Editing a nanobody against CRE-CLEC-178

The target is the CRE-CLEC-178 protein from Rhabditida, possibly a single domain of it: MWIPAENVCRSMGGHLASIKDESENLFVHKLRKKSNVWIGLNKLNDTFQVYKWSDGTEADYLNWDSSQPNEPEVDCAYMAFHQEQRGTWFDYGCREMLPQFFVCELPMP

The starting nanobody, numbered sequentially along its chain rather than by an antibody scheme, is: QVQLVESGGGLVQAGGSLRLSCAASGFFYDIPIAAWYRQAPGKEREWVAAIYVKGNKIKYADSVKGRFTISRDNAKNTVYLQMNSLKPEDTAVYYCYVESRRQYWGQGTQVTVSA

Folding the sequences together gives this model.
Amino acid sequence: MWIPAENVCRSMGGHLASIKDESENLFVHKLRKKSNVWIGLNKLNDTFQVYKWSDGTEADYLNWDSSQPNEPEVDCAYMAFHQEQRGTWFDYGCREMLPQFFVCELPMP
Amino acid sequence: QVQLVESGGGLVQAGGSLRLSCAASGFFYDIPIAAWYRQAPGKEREWVAAIYVKGNKIKYADSVKGRFTISRDNAKNTVYLQMNSLKPEDTAVYYCYVESRRQYWGQGTQVTVSA
Repeated sequence: MWIPAENVCRSMGGHLASIKDESENLFVHKLRKKSNVWIGLNKLNDTFQVYKWSDGTEADYLNWDSSQPNEPEVDCAYMAFHQEQRGTWFDYGCREMLPQFFVCELPMP
Repeated sequence: QVQLVESGGGLVQAGGSLRLSCAASGFFYDIPIAAWYRQAPGKEREWVAAIYVKGNKIKYADSVKGRFTISRDNAKNTVYLQMNSLKPEDTAVYYCYVESRRQYWGQGTQVTVSA
């Protein structure tokens, strides 16, 4: 689930991954190779309904899959595994049990 | 470069109608989300309606449900907001919002509803 995953990242001093450009997207995609992963993109508990990163920064770079986003009633997002390493994003329910994996972004020491 | 231009605002009496338009240009990628927001004087900007093109789904804020209709004309690359049964509390600057590879905002169009 997205919320527990974000809480794990926060306990380590960070957040679910925020992705600011295509090279960061590729880097995150390479880290977990054959799995879908939660990323920090969300509009959870937000009456404004604009996607942003869980670290509070604006989402100026977006890499939605060509079929996505397609569900106004879901508020979270995951990065899908792609054989072509595009690592496109899907909107998804924040309380869904899958994906089980996630990527944290930690501050520079 | 992407541009969003809103039009169709103005002064209208309560119970009246207006149709807002948002002409989008310069997009190379699909536009999966188009939406309208509004900001009344002294208040925060609030969401009004959204259309999710990929799922063919539309969502409205409760305050406008049944009175406002969002639609899109693919041939003109234009998003509309049909506003019916207008109330003084609908007075605001209305902003077009589009999501593609980035998040884009228009400059806004004023809607004033007199009693």

Every structure and binding outcome here comes from computation, and nothing has been measured.

1. What happens when the binder's Gly55, in CDR2, is changed to Ser? Predicted affinity is higher. Glycine only grazes the target's Asn70, whereas serine packs against it and hydrogen-bonds to its backbone. A small polar side chain seems well suited to this exposed stretch of loop, even though the binder's Lys54 loses its own contact with Asn70. This variant becomes the template, the design on which further edits are made.

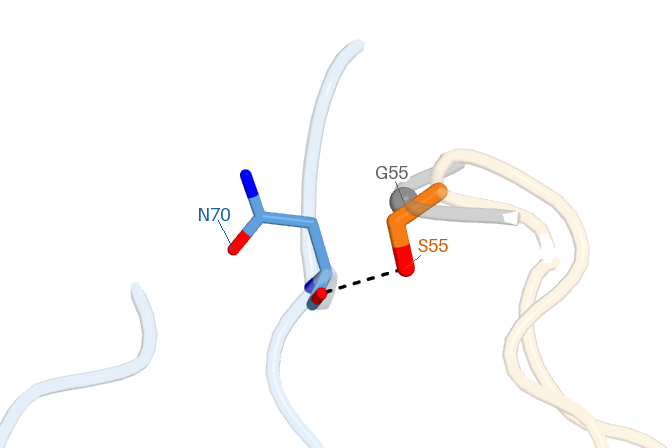
Gly55 to Ser beside the target's Asn70, with the old side chain gray, the new one orange and target residues blue. Only one of the repeated predictions is pictured each time, with dashes for its possible hydrogen bonds; the description keeps to bonds found in a majority of the models.

2. How does the binder fare with Tyr52 to Val, also in CDR2? Computed binding goes down sharply. The tyrosine lies along the target's Pro69, Asn70, Glu71 and Pro72, and with valine the complex cannot be placed reliably. Aromatic rings pack well against prolines, and a short, branched side chain probably cannot cover the same surface. Tyr52 stays.

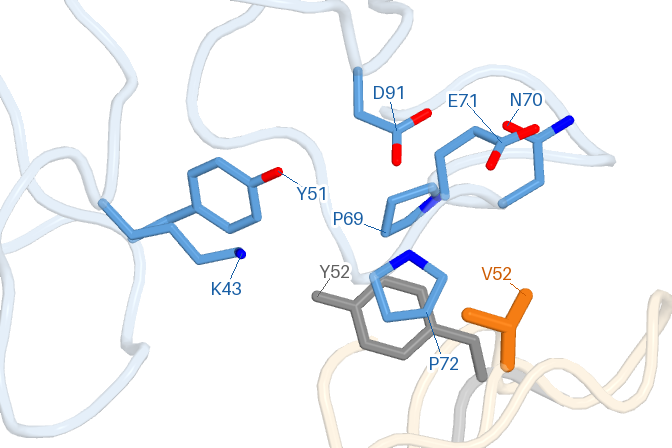
Tyr52 to Val, with the target's Pro69, Asn70, Glu71 and Pro72 among the residues drawn.

3. What does Ser55 to Trp do? The modelled interface deteriorates badly. Tryptophan has no hydroxyl to continue serine's hydrogen bond with the backbone of the target's Asn70, and no dependable binding arrangement emerges. Since glycine manages without that bond, the bulk of the indole is the likelier problem. The template keeps its serine.

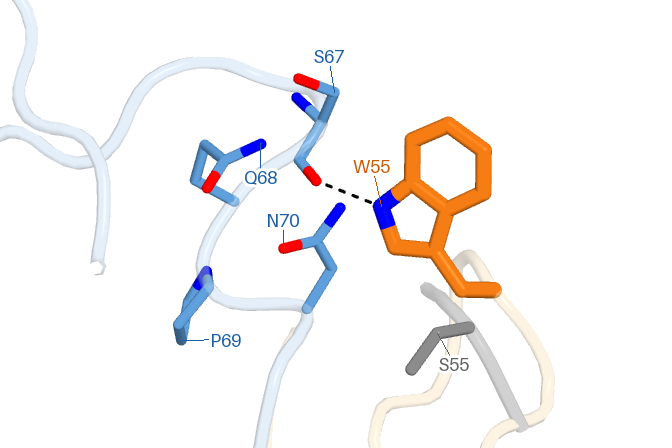
Ser55 to Trp, shown with the target's Ser67, Gln68, Pro69 and Asn70.

4. And Tyr52 to Ser, which retains a hydroxyl but removes the ring? This variant is expected to be a weaker binder and is set aside. Its position on the target is uncertain, which suggests that a hydroxyl on a short side chain cannot replace the ring's packing from Pro69 to Pro72. The contacts do not explain why serine costs less than valine.

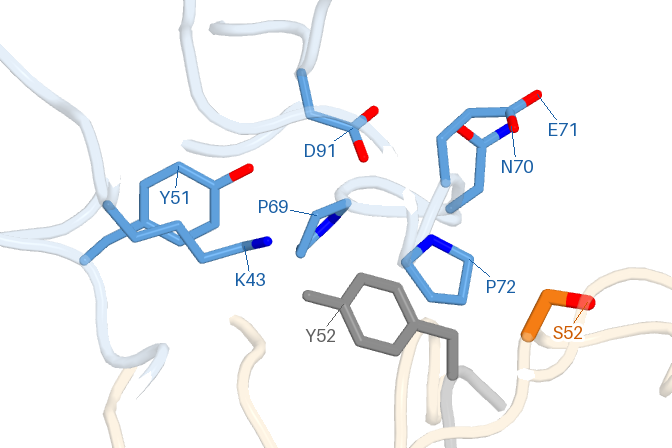
Tyr52 to Ser near the target's loop from Pro69 to Pro72.

5. In CDR3, what follows from reversing a charge with Glu99 to Lys? Predicted affinity is much lower. The binder's glutamate packs against the target's Leu62, while the lysine variant finds no convincing way to dock. The positive charge, the longer side chain or both may be ill suited to this largely hydrophobic spot. The edit is dropped.

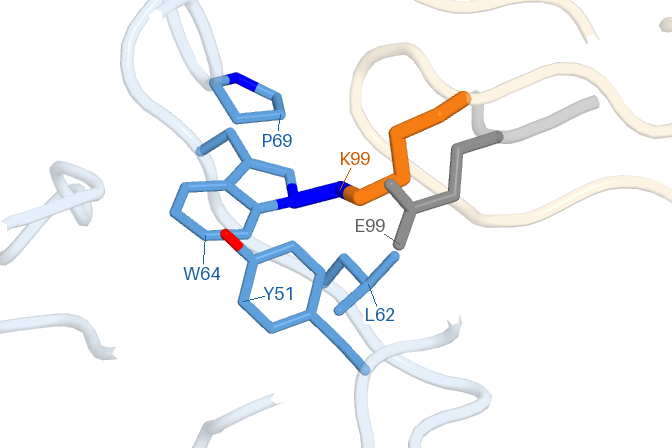
Glu99 to Lys, with the target's Tyr51, Leu62, Trp64 and Pro69.

6. What if the edit is instead Glu99 to Val? Computed binding is about the same. Valine only brushes the target's Leu62 and Trp64, but the binder's Gln103 now packs on Leu62 and hydrogen-bonds to the backbone of Ala59. Meanwhile, framework Trp47 loses contact with the target's Phe48. The gains and losses may simply cancel, and the template is unchanged.

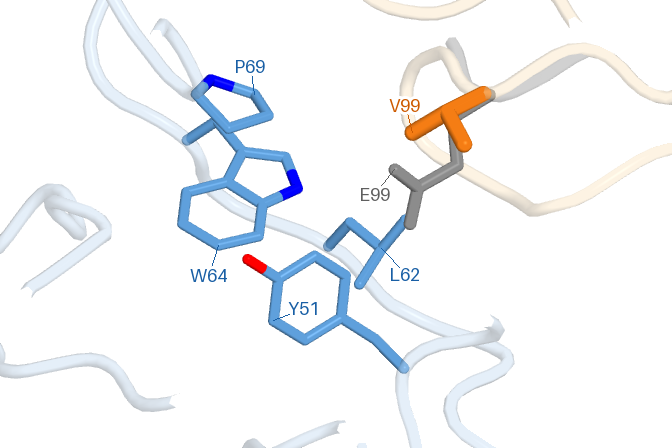
Glu99 to Val, with the target's Leu62 and Trp64 alongside Tyr51 and Pro69.

7. How about Glu99 to Gln, similar in shape but uncharged? Predicted affinity again holds level. Glutamine packs against the target's Leu62 as glutamate does, and the binder's Gln103 again picks up a hydrogen bond to the backbone of Ala59. Together with the valine variant, this implies that position 99 does not need a negative charge. With no clear gain, Glu99 remains.

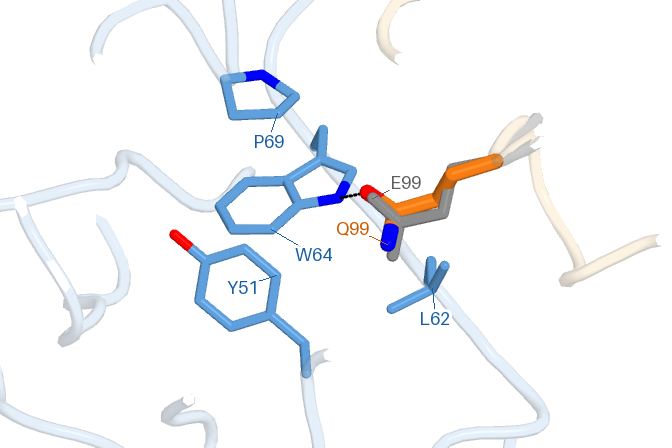
Glu99 to Gln, shown with the target's Tyr51, Leu62, Trp64 and Pro69.

8. Back in CDR2, what is the effect of Tyr52 to Arg? The edit is computed to be unfavorable. Arginine is long and has a flat tip, and one might imagine it pairing with the target's Glu71, but the prediction is too uncertain to assign it any contacts. Its flexible chain is presumably a poor substitute for a ring against Pro69 and Pro72. The tyrosine is retained.

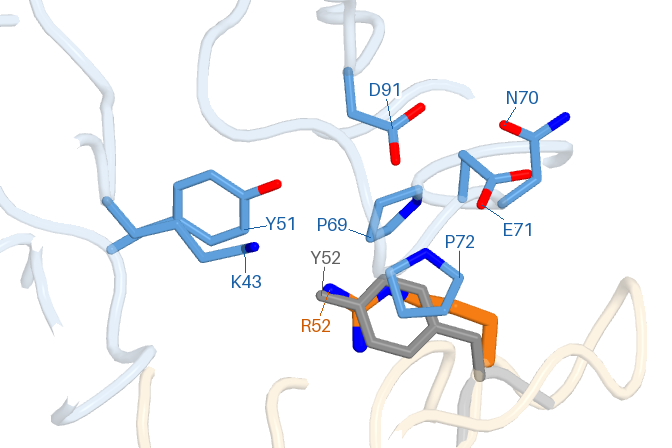
Tyr52 to Arg, with the target's Lys43 and the loop from Pro69 to Pro72.

9. What comes of Arg101 to Asp in CDR3? Computed binding falls steeply, and the edit is discarded. The binder's Arg101 meets the target's Leu62 through a backbone-to-backbone hydrogen bond, which aspartate could in principle also make, yet the variant settles into no trustworthy complex. That contact therefore does not explain the loss. A changed CDR3 shape, or repulsion from the target's acidic Asp60 and Asp65, is possible.

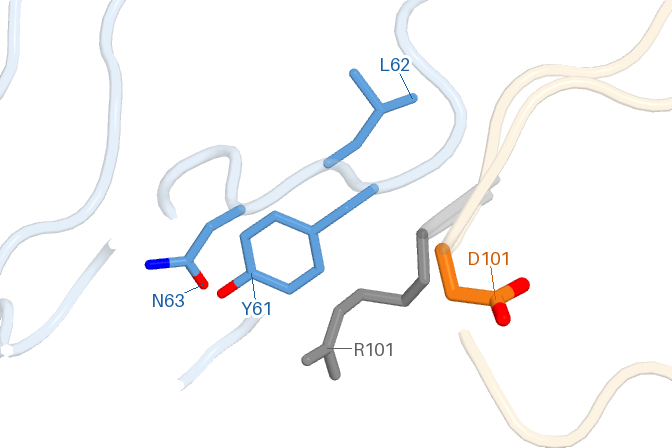
Arg101 to Asp beside the target's Tyr61, Leu62 and Asn63.

10. Turning to CDR1, how does Pro32 to His play out? The modelled interface improves. Proline packs only against the target's Pro69. Histidine keeps that contact, reaches Trp64 and hydrogen-bonds to the backbone of Gln68, while the binder's Lys54 gains packing on Ser66. An imidazole offers both a flat face and polar nitrogens, which plausibly suits a site where rings lie beside exposed backbone. His32 joins Ser55 in the template.

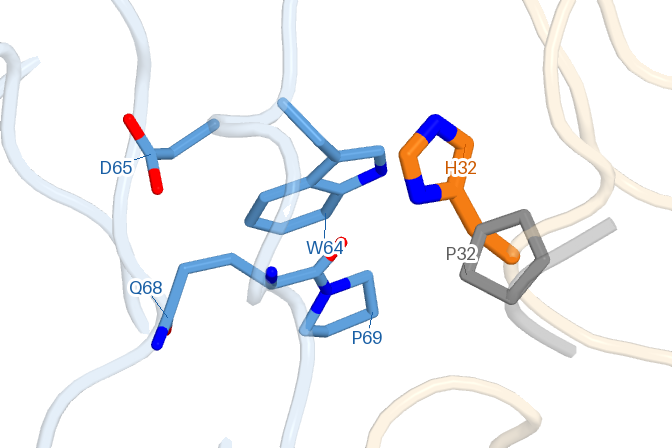
Pro32 to His, with the target's Trp64, Asp65, Gln68 and Pro69.

11. With His32 in place, what does Tyr52 to Arg do now? Predicted affinity is lower, as before. This time the contacts can be read: arginine packs on the target's Pro69, Asn70 and Pro72, but loses Glu71 and brings its positive charge close to Lys43. The binder's Gln103 also stops packing on Ala59. Repulsion and less complete coverage of the loop are reasonable explanations, and Tyr52 stays.

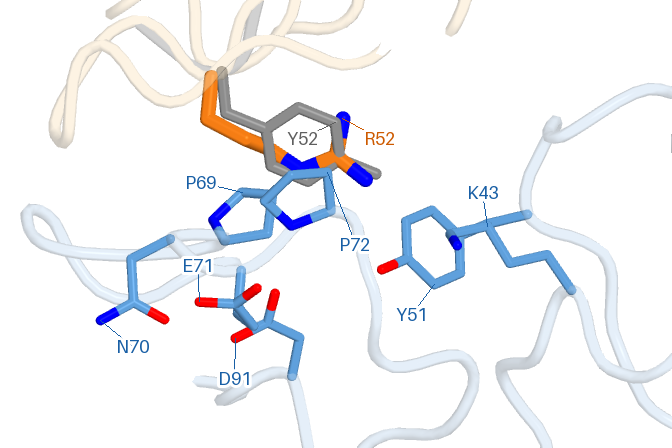
Tyr52 to Arg, shown with the target's Lys43, Pro69, Asn70, Glu71 and Pro72.

12. What about Ser55 to Leu? The variant is expected to be a far weaker binder and is not kept. Leucine's side chain cannot hydrogen-bond to the backbone of the target's Asn70, and the docking becomes unreliable. Glycine and serine both fit here while leucine and tryptophan do not, so the position appears to have little tolerance for large hydrophobic groups.

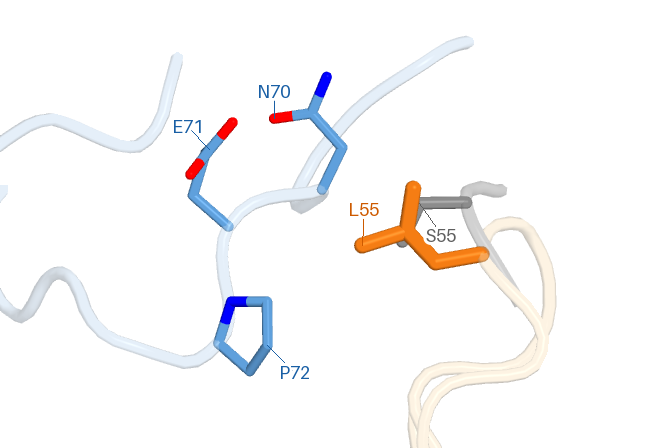
Ser55 to Leu near the target's Asn70, Glu71 and Pro72.

13. What happens when His32 to Pro is combined with Gln103 to Ser in CDR3? The modelled interface deteriorates greatly. Proline keeps the target's Pro69 but gives up Trp64 and the hydrogen bond to Gln68, and the binder's Lys54 no longer packs on Ser66. Ser103 makes no lasting contact, where glutamine packed on the target's Ala59 and bonded to the backbone of Tyr51. Undoing His32 probably accounts for part of the loss, but serine's share cannot be separated out. Neither edit is adopted.

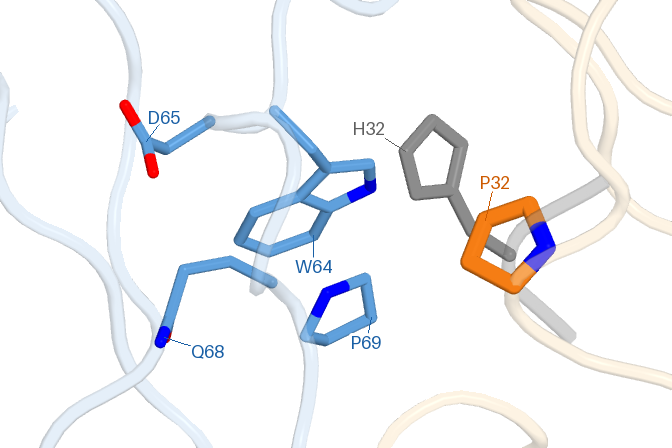
His32 to Pro, with the target's Trp64, Asp65, Gln68 and Pro69.

14. Taking position 103 alone, how does Gln103 to Phe fare? Computed binding goes down. Phenylalanine packs against the target's Val50, Ala59 and Leu62, but forfeits glutamine's hydrogen bond to the backbone of Tyr51. Although the neighboring side chains are hydrophobic, satisfying a backbone polar group seems to matter more than adding packing. The template keeps Gln103.

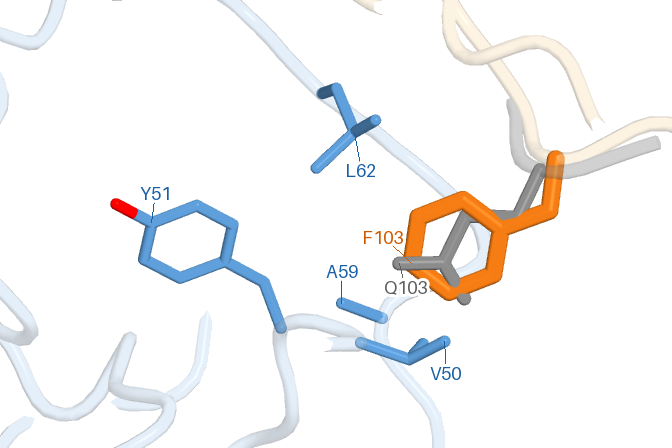
Gln103 to Phe among the target's Val50, Tyr51, Ala59 and Leu62.

15. What results from Glu99 to Val together with Gln103 to Asn? The pair is computed to be favorable. Valine trades glutamate's packing on the target's Leu62 and hydrogen bond to Trp64 for light contact with both. Asparagine bonds to the backbone of Ala59, in place of glutamine's bond to Tyr51 and packing on Ala59. Val99 alone made little difference in an earlier template, but Asn103 is not tested alone, so the credit belongs to the pair, and the contacts do not clearly explain the gain. Both edits enter the template.

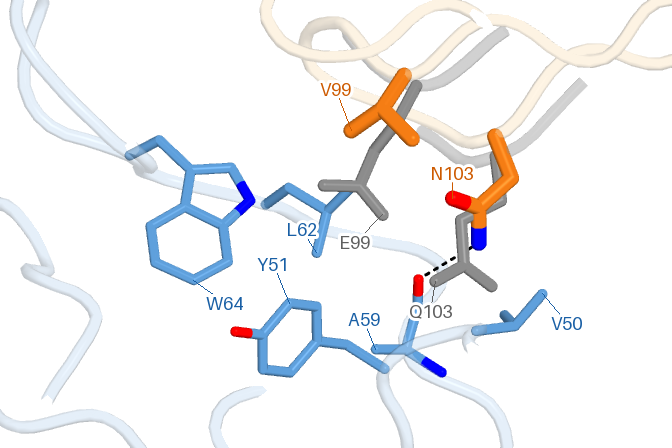
Gln103 to Asn and Glu99 to Val, with the target's Val50, Tyr51, Ala59, Leu62 and Trp64.

16. In CDR2, what do Lys54 to Gly and Ile58 to Thr do together? Predicted affinity is essentially unchanged. Lysine packs on the target's Ser66 and Ser67 and hydrogen-bonds to the backbone of Ser66, whereas glycine merely skims Ser67. Position 58 lies at the fringe of the target's Pro72 with either side chain. Either both edits matter little or their effects offset one another, and neither is carried forward.

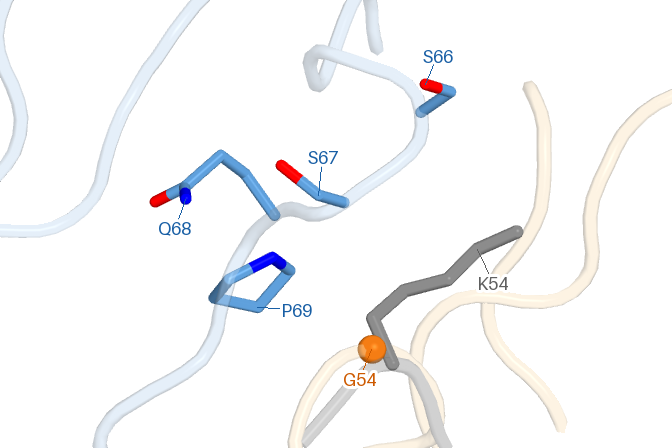
Lys54 to Gly beside the target's Ser66, Ser67, Gln68 and Pro69.

17. And Lys54 to Gly by itself? Computed binding again stays about where it was. The same contacts with the target's Ser66 and Ser67 fall away, while the binder's His32 gains packing on Gln68. That may compensate, or the flexible lysine may contribute little to begin with. The threonine was evidently not hiding a large effect. Lys54 remains in the template.

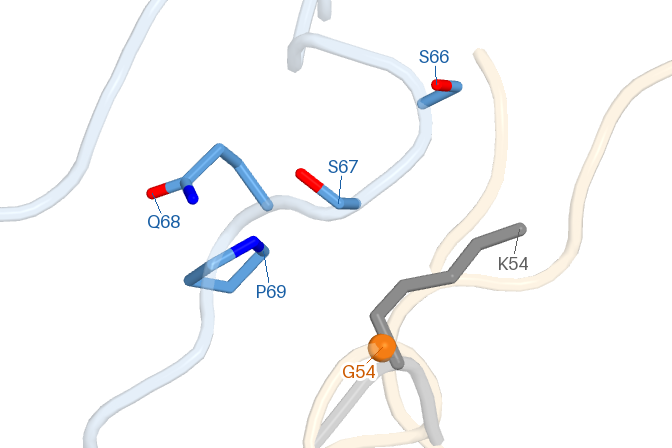
Lys54 to Gly, with the target's loop from Ser66 to Pro69.

18. How does the template respond to Asn103 to Met? The variant is expected to be a weaker binder. Methionine packs on the target's Val50, Tyr51 and Leu62 but gives up asparagine's hydrogen bond to the backbone of Ala59. As with phenylalanine, hydrophobic contact apparently fails to make up for the loss of an amide that can reach the target's backbone. Asn103 is kept.

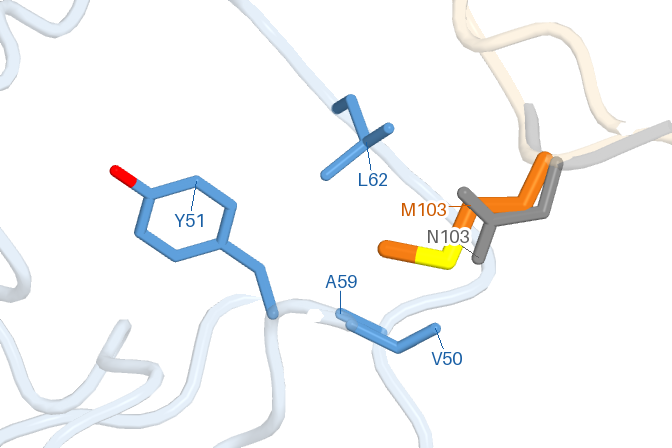
Asn103 to Met among the target's Val50, Tyr51, Ala59 and Leu62.

19. What does Val99 to Tyr bring? Predicted affinity is far lower. Valine sits lightly against the target's Leu62 and Trp64, and with tyrosine no credible bound arrangement is found. Glutamate, glutamine and valine are all accommodated, whereas lysine and tyrosine are not, so the space may be too limited for a very long or bulky side chain. Val99 stays.

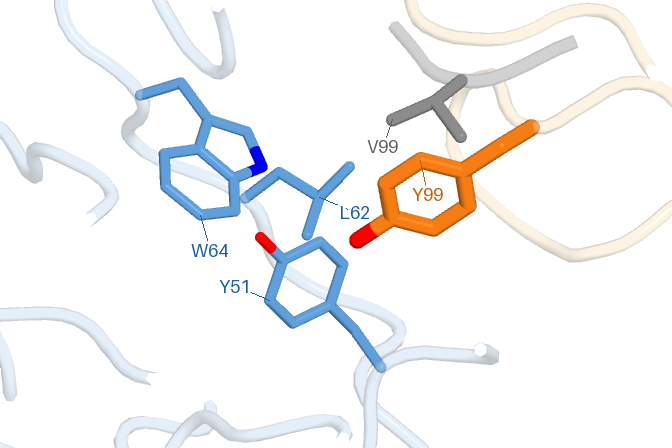
Val99 to Tyr, with the target's Tyr51, Leu62 and Trp64.

The best design overall is variant 15, which carries Pro32 to His, Gly55 to Ser, Glu99 to Val and Gln103 to Asn. Its predicted affinity is far higher than that of the starting design, although confidence in its modelled interface is only moderate.

Its sequence is: QVQLVESGGGLVQAGGSLRLSCAASGFFYDIHIAAWYRQAPGKEREWVAAIYVKSNKIKYADSVKGRFTISRDNAKNTVYLQMNSLKPEDTAVYYCYVVSRRNYWGQGTQVTVSA

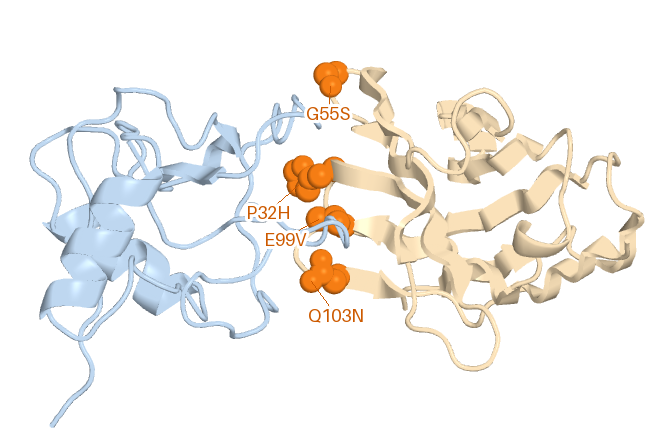
The whole final complex, with the target pale blue, the binder pale orange and the side chains that differ from the start as orange spheres.

So what does this target want from a binder? Along its loop from Trp64 to Pro72, the predictions favor rings for packing and polar groups that reach the backbone. That means Tyr52 against Pro69 through Pro72, His32 against Trp64, Gln68 and Pro69, and a small Ser55 bonded to Asn70. Near the target's Ala59 and Leu62, they favor an amide at binder position 103, best as asparagine paired with Val99, and keeping Arg101.

Other modelled contacts are never tested by an edit. The binder's framework residues Tyr37, Arg45, Trp47 and Trp105 gather around the target's Phe48, Tyr97 packs on Val50, and Ile33 packs on Pro69. Its Lys57 and Lys59 form salt bridges with the target's Glu71 and Glu73, respectively. Binder position 54, by contrast, can lose its side chain at little computed cost.

The predictions disfavor small residues or arginine at 52, large hydrophobic residues at 55, lysine or tyrosine at 99, and aspartate at 101. At 103, they favor keeping a hydrogen bond to the target's backbone over exchanging it for more hydrophobic packing.